Q: A lysine on the target sits beside a hydrophobic patch, with both an aspartate and a lysine of the binder close by. The target is a lipocalin-like domain-containing protein from Pseudomonadota, and the design is a 77-residue minibinder.

Target sequence: MTMPDRAALLGTWKMVSWQREVLATGERTDALGPEPVGYITYGADGRCSVIVVKRDRPPPTTLPPTEEERVRLFDSMLAYAGTYTVDEEKVVHHVDASWNQTWTGTDQVRFYQLEGDKLMLRSAPAKDPHTGELGFHLVQFERV

Starting binder: SSEFKKFLKNMSKEEAIDLLREVFENLKKQGLKESDLESIISFAKRKGLSADELIEAFSKFFPDDVERLKSVIKEMQ

In silico complex, binder last:
């Protein structure tokens, strides 16, 4: 692990896209709709946080929201916080708070590429639980 | 931007082989199906990996399945 890699990640990054790529074909589809709105921050204190929402995410029609609206609002976002560790190939997010409790306590491995003000994070490849197809996620950011 | 899209398309052969190793690690846990072999071969071809490069990396994880892989490679030519 090298300290320069951690230093290069420090700061706030605005999400540009979040796509899933199918291994066999290279076809990419938007995982959270087109042009998601979100940010990831890597702090010097060793903590990271991320929040992203679908761009087309209408506010609820009632207060409190209906049960259907709560499901839609839950399904149209991702948010978590934790600590992070870095080596020359990957950053691992050690999640300790999350919008989805199944993520809390997990280690989220992200392979990264940096070029100037651009950051790409890639998930480890895995079979899609619904289709069985091998694929991975690509998340693109620009420094704020 | 077009620069950002070009950056994402510049996966090196070394990066492609590393990604394949990640795939193989997961498939050891989830099981190896023939459709997975087709996916692996298709990916390797798109990234400019030779059959020998793919076979070498694959054999370290699935030594008993190398002849299956070779057979599917021939079928997909």
């Amino acid at each position: 692990m090298t300290m320069p890699d951690r230093a290069a990640l420090l700061g706030t990054w605005k999400m540009v896209s979040w796509q899933r790529e199918v291994l066999a074909t290279g076809e990419r589809t938007d995982a959270l709709g087109p042009e998601p709105v979100g940010y990831i921050t890597y702090g010097a204190d060793g903590r990271c946080s991320v929040i992203v929402v679908k761009r087309d995410r209408p506010p609820p029609t009632t207060l409190p929201p209906t049960e259907e609206e709560r499901v839609r609002l839950f399904d149209s976002m991702l948010a978590y916080a934790g600590t992070y560790t870095v080596d020359e190939e990957k950053v691992v997010h050690h999640v300790d708070a999350s919008w989805n409790q199944t993520w809390t306590g997990t280690d989220q491995v992200r392979f990264y590429q940096l070029e100037g003000d651009k950051l790409m994070l890639r998930s480890a490849p895995a079979k899609d639980p619904h289709t069985g197809e091998l694929g991975f996620h690509l998340v693109q950011f620009e420094r704020v | 931007s077009s620069e950002f899209k070009k950056f994402l398309k510049n996966m090196s052969k070394e990066e492609a082989i590393d990604l394949l190793r990640e795939v193989f690690e997961n498939l050891k846990k989830q099981g190896l199906k023939e459709s997975d072999l087709e996916s692996i071969i298709s990916f390797a071809k798109r990234k400019g990996l030779s059959a020998d490069e793919l076979i070498e990396a694959f054999s370290k994880f699935f030594p008993d399945d190398v002849e299956r892989l070779k057979s599917v490679i021939k079928e997909m030519q």

How do they meet?

A: That lysine is target K127. The binder's first helix lies across target P125, L134 and F136, its second reaches the target loop from L23 to T25, and its N-terminal loop rests on the strands around target M120. All structures and binding effects here are computed, and none is measured. Residues belong to the binder unless marked as the target's.

Q: The first trial is R46E, in helix 2. The arginine forms a salt bridge with target E21, hydrogen-bonds to the backbone of target L23 and A24, and touches target T25. What happens?

A: The predicted effect is negative, so the starting design remains the incumbent. E46 finds no lasting contact, probably because glutamate cannot donate those hydrogen bonds and shares the charge of target E21.

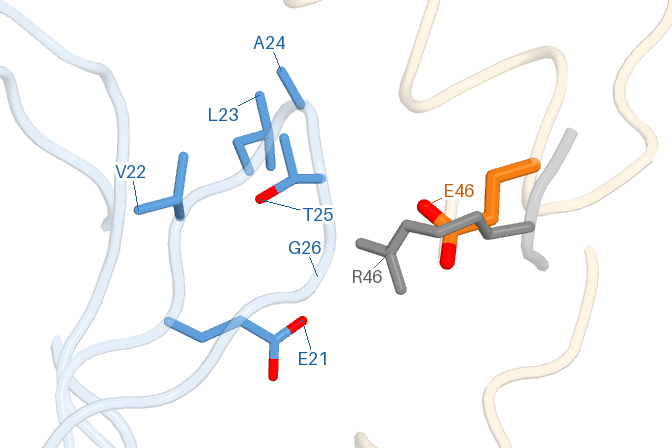
R46E, with the old side chain gray, the new one orange and target E21 through G26 blue. The close-ups each come from a single predicted structure, whose polar contacts are dashed; the description keeps to bonds found in a majority of the models.

Q: What about E3L with F7L, in the N-terminal loop? E3 grazes target K118, while F7 rests against target Q113 and E115.

A: The pair is predicted to be beneficial and is carried forward. L3 only brushes target E115, and L7 target Q113. Such faint contacts do not explain the gain, and neither substitution can be credited alone.

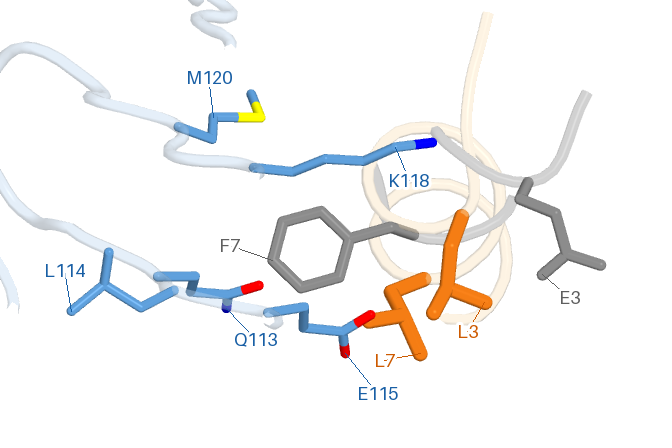
E3L and F7L near target Q113, E115 and K118.

Q: How does R46E fare in this incumbent, where the arginine bonds to the backbone of target L23 and A24 and touches target T25?

A: Predicted binding is much weaker. E46 again has no stable partner, and D36 loses contact with target L134. This incumbent has no salt bridge from R46 to lose, which suggests that the backbone bonds matter in themselves.

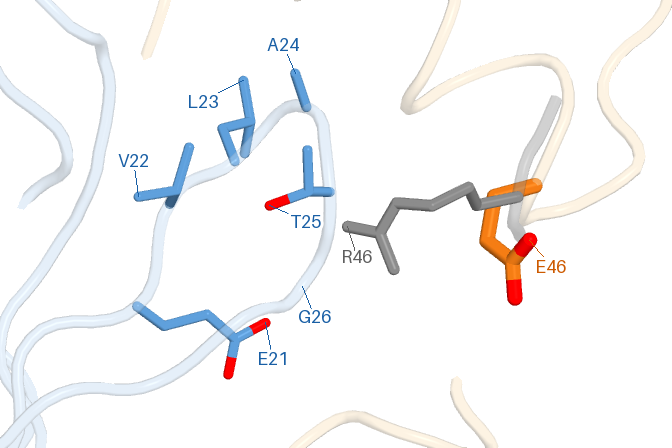
R46E beside target L23, A24 and T25.

Q: Next come F4L and L27Q. F4 lies against target M120, and L27, in helix 1, against target L134.

A: Together they are expected to hurt. L4 meets target Q140 instead, and Q27 just grazes target K127. S39 gains target A24, but V23 loses target L23 and N26 loses target A126. Reduced hydrophobic contact at either substituted position could be responsible.

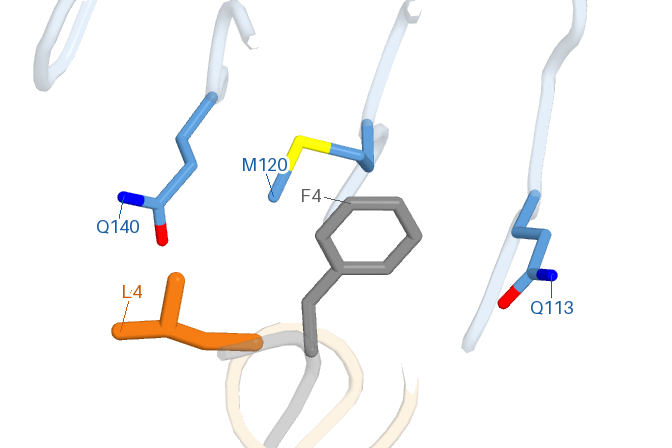
F4L with target Q113, M120 and Q140.

Q: And L8F with D36E? Loop residue L8 touches target R28; D36, in helix 2, forms a salt bridge with target K127 and touches target L134.

A: The modelled interaction gets weaker. F8 reaches target M120, R122 and L138, and E36 keeps the aspartate's contacts, but V23 loses target L134 and N26 loses target A126. The larger side chains may shift helix 1.

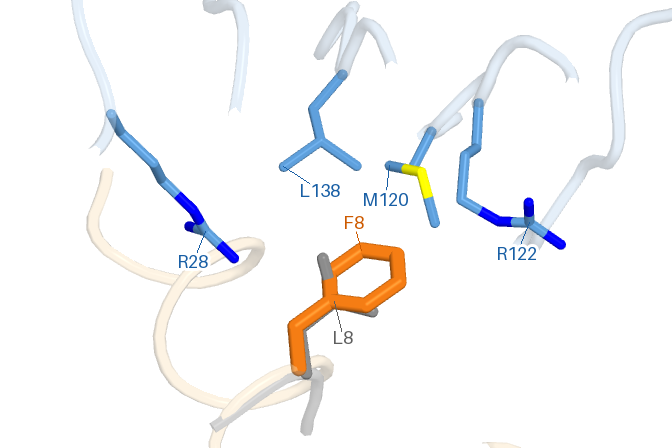
L8F among target R28, M120, R122 and L138.

Q: Suppose Q30E accompanies D36K. Q30, in helix 1, only skims target K127, the salt-bridge partner of D36.

A: This is predicted to be strongly deleterious. E30 remains peripheral, while K36 touches target L134 and puts a positive charge against target K127. The N-terminal loop gains contacts, but V23 and L27 lose target L134, and N26 loses target A126. Charge repulsion is a plausible cause, though D36K is not isolated.

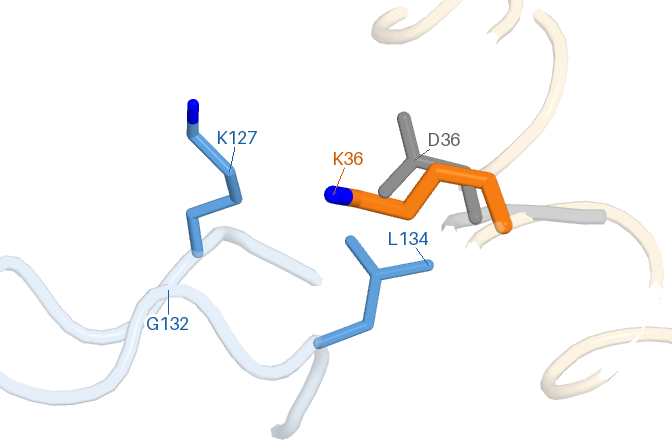
D36K beside target K127 and L134.

Q: What of Q30Y with R46N? These replace the glutamine skimming target K127 and the arginine bonded to target L23 and A24.

A: The predicted effect is strongly negative. Y30 has no settled contact, N46 bonds only to the backbone of target A24, and D36 loses target L134. Asparagine may be too short to replace arginine, consistent with R46E, although Q30Y could contribute.

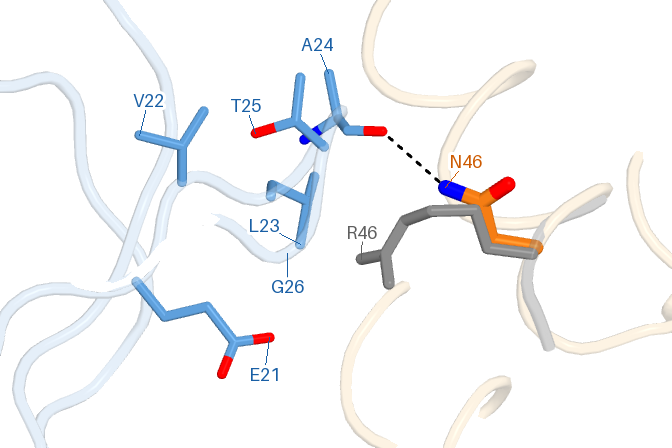
R46N with target E21 through G26.

Q: N26Y changes a helix 1 residue that touches target A126. What is predicted?

A: Predicted binding is stronger, and N26Y joins E3L and F7L in the incumbent. Y26 keeps target A126, extends over target K127 and L134, and hydrogen-bonds to the backbone of that lysine. Tyrosine probably suits this spot by combining a broad ring with hydrogen-bonding ability.

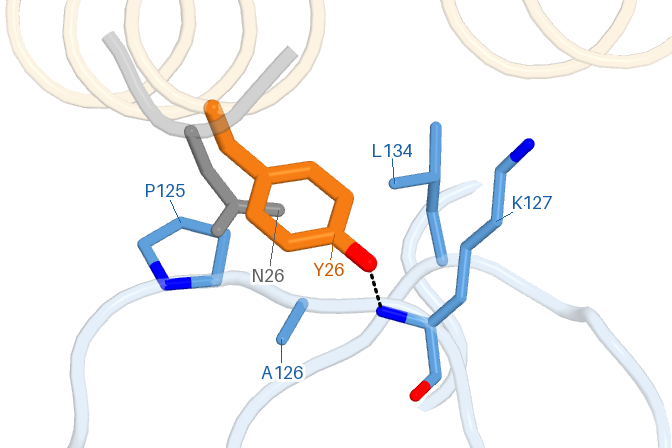
N26Y with target P125, A126, K127 and L134.

Q: Loop residue K33 sits near the like charge of target K127. What does K33E do?

A: It is predicted to be neutral, so K33 stays. E33 does form a salt bridge with target K127, but a loop charge pair may gain little over contact with water.

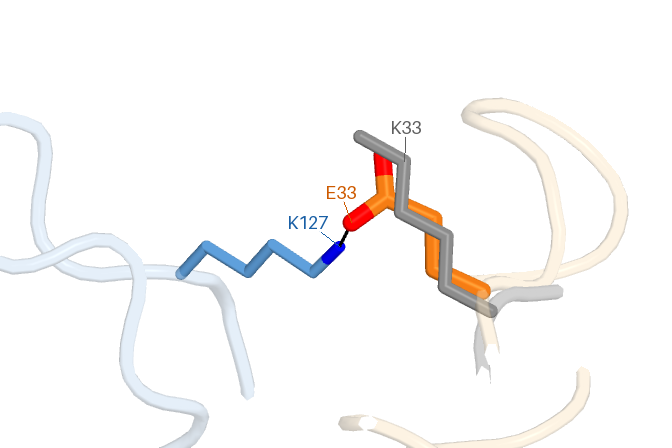
K33E near target K127.

Q: How about F4Y with E38K? F4 now contacts target Q113, L119 and M120, while E38, in helix 2, has no regular partner on the target.

A: Predicted binding hardly changes, and neither is kept. Y4 hydrogen-bonds to target R28 and touches target L138, L3 settles against target E115, and K38 stays unengaged. The loop seems to exchange comparable contacts.

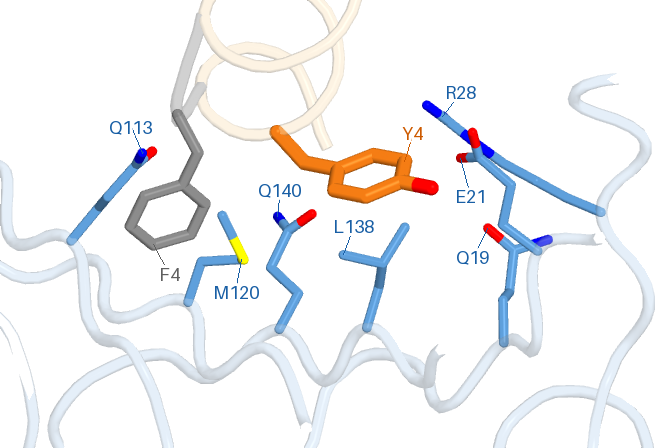
F4Y among target R28, Q113, M120 and L138.

Q: F43, in helix 2, rests on target L23. What follows from F43E?

A: The modelled interaction gets far weaker. The binder cannot be placed reliably, so its new contacts are unknown. The likely problem is a charge where a hydrophobic ring covers a leucine, and the binder's own fold might suffer too.

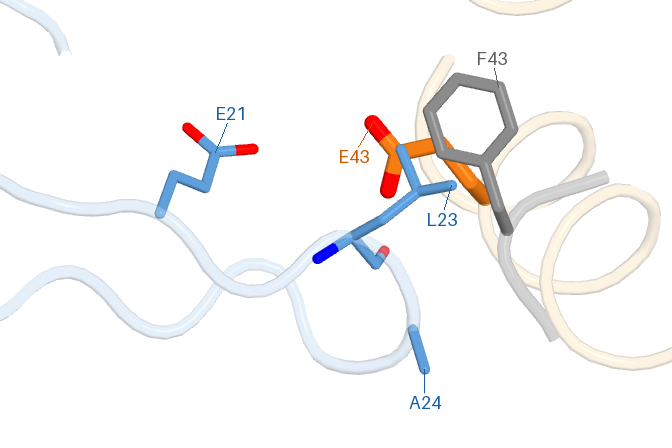
F43E with target E21, L23 and A24.

Q: Consider L3F with D36S. L3 brushes target E115, and D36 pairs with target K127.

A: These are expected to hurt greatly. F3 lies against target E115, but S36 scarcely reaches target K127. Y26 trades its packing against that lysine for target P125, and F4 moves from target Q113 to Q140. Losing the salt bridge may unsettle this region, though L3F cannot be excluded.

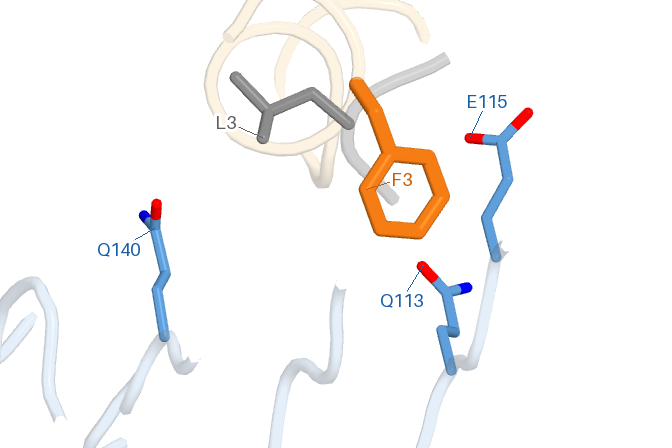
L3F near target Q113, E115 and Q140.

Q: S42, in helix 2, touches target A24. Does S42L change anything?

A: The predicted effect is negligible, and serine stays. L42 touches the same alanine, while F4 shifts from target Q113 to Q140. The added bulk apparently finds little more to cover.

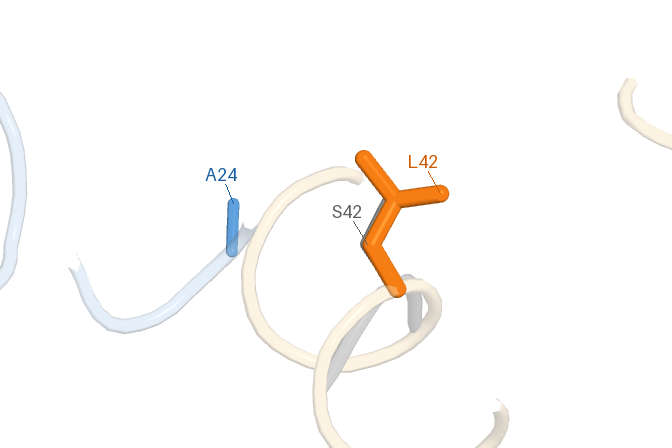
S42L beside target A24.

Q: And L27R with S42D, where L27 contacts target L134 and S42 target A24?

A: The combination is predicted to be deleterious. D42 retains target A24, but R27 leaves target L134 for the like-charged target K127. V23 also loses target L23, and F4 loses target Q113. As with L27Q, lost hydrophobic contact may matter, though both trials include another substitution.

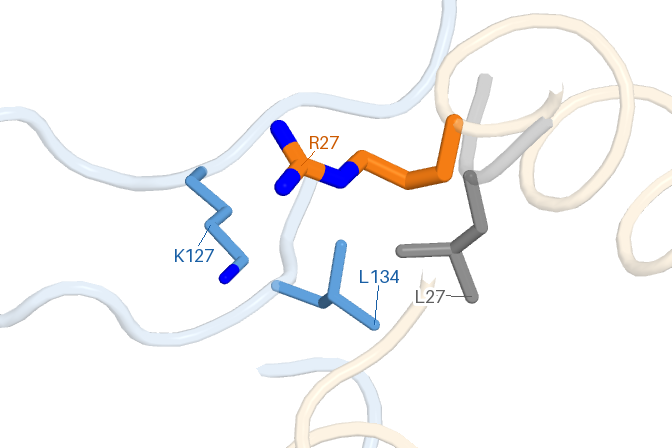
L27R with target K127 and L134.

Q: What if F4Y comes with N10D? F4 touches target Q113, L119 and M120, and loop residue N10 has no consistent contact.

A: The modelled interaction is about as strong, so the incumbent stands. Y4 now meets target Q140, and D10 stays unengaged. The differing placements of Y4 suggest a loosely positioned loop.

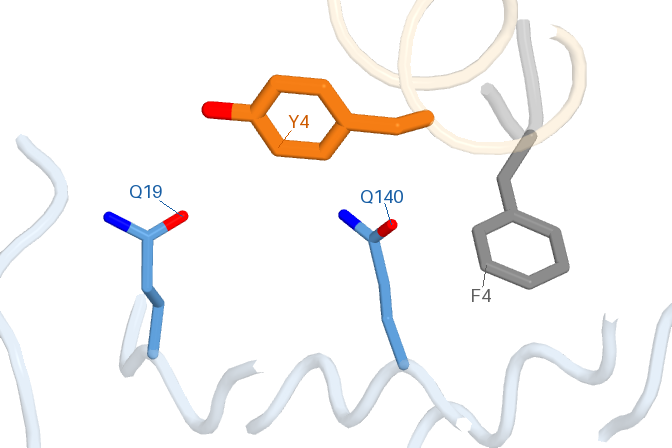
F4Y near target Q19 and Q140, with the old binder overlaid on the new pose.

Q: Take Y26E with S39L. Y26 covers target A126, K127 and L134 and bonds to the lysine's backbone; S39, in helix 2, lightly touches target L23, A24 and L134.

A: Predicted binding is far weaker. E26 keeps only target A126, and L39 settles on target A24 as R46 loses its packing there. New contacts elsewhere, including a salt bridge from R46 to target E21, do not compensate. Losing the ring probably contributes, given N26Y, but S39L may too.

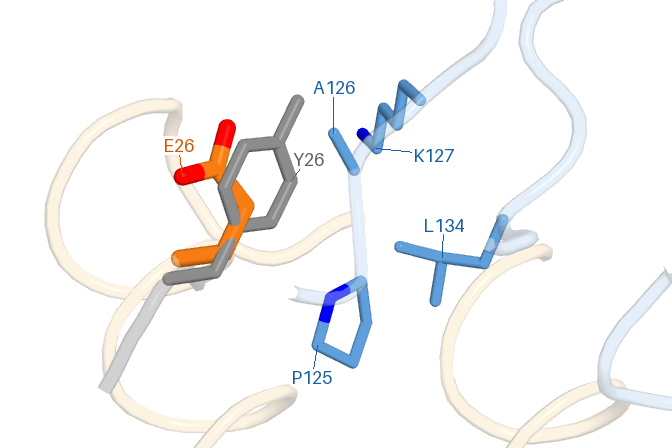
Y26E with target P125, A126, K127 and L134.

Q: Which design is best overall?

A: The one carrying E3L, F7L and N26Y. Its predicted binding is much stronger than the starting design's, and its interface is modelled with confidence.

Final binder: SSLFKKLLKNMSKEEAIDLLREVFEYLKKQGLKESDLESIISFAKRKGLSADELIEAFSKFFPDDVERLKSVIKEMQ

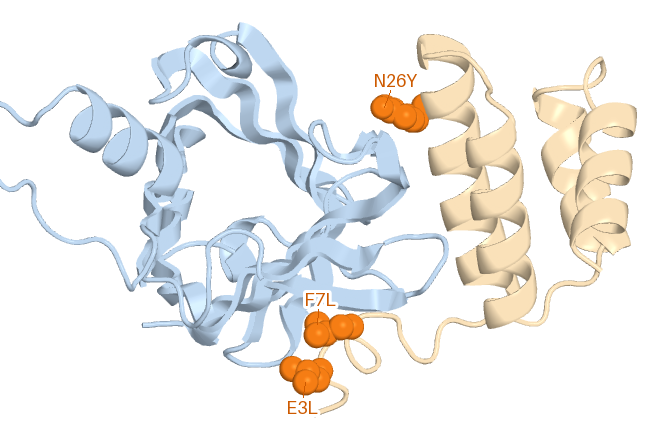
The final complex, with the target pale blue, the binder pale orange and the side chains of E3L, F7L and N26Y as orange spheres.

Q: So what does this target want from a binder?

A: The predictions favor tyrosine at 26, spanning target A126, K127 and L134; a hydrophobic side chain such as phenylalanine at 43, over target L23; and arginine at 46, donating hydrogen bonds to the backbone of target L23 and A24. Paired substitutions also point, less securely, to aspartate at 36 beside target K127, leucine at 27 on target L134, and leucines together at 3 and 7. Hydrophobic L19 and V23 around target P125, and the salt bridge from E22 to target R122, fill out the interface but are untested.

Tyrosine at 4, glutamate at 33 and leucine at 42 appear tolerated without gain, so a new contact need not improve predicted binding. The predictions argue against glutamate at 43 or 46 and, more tentatively, against glutamate at 26, polar or charged residues at 27, and lysine or serine at 36.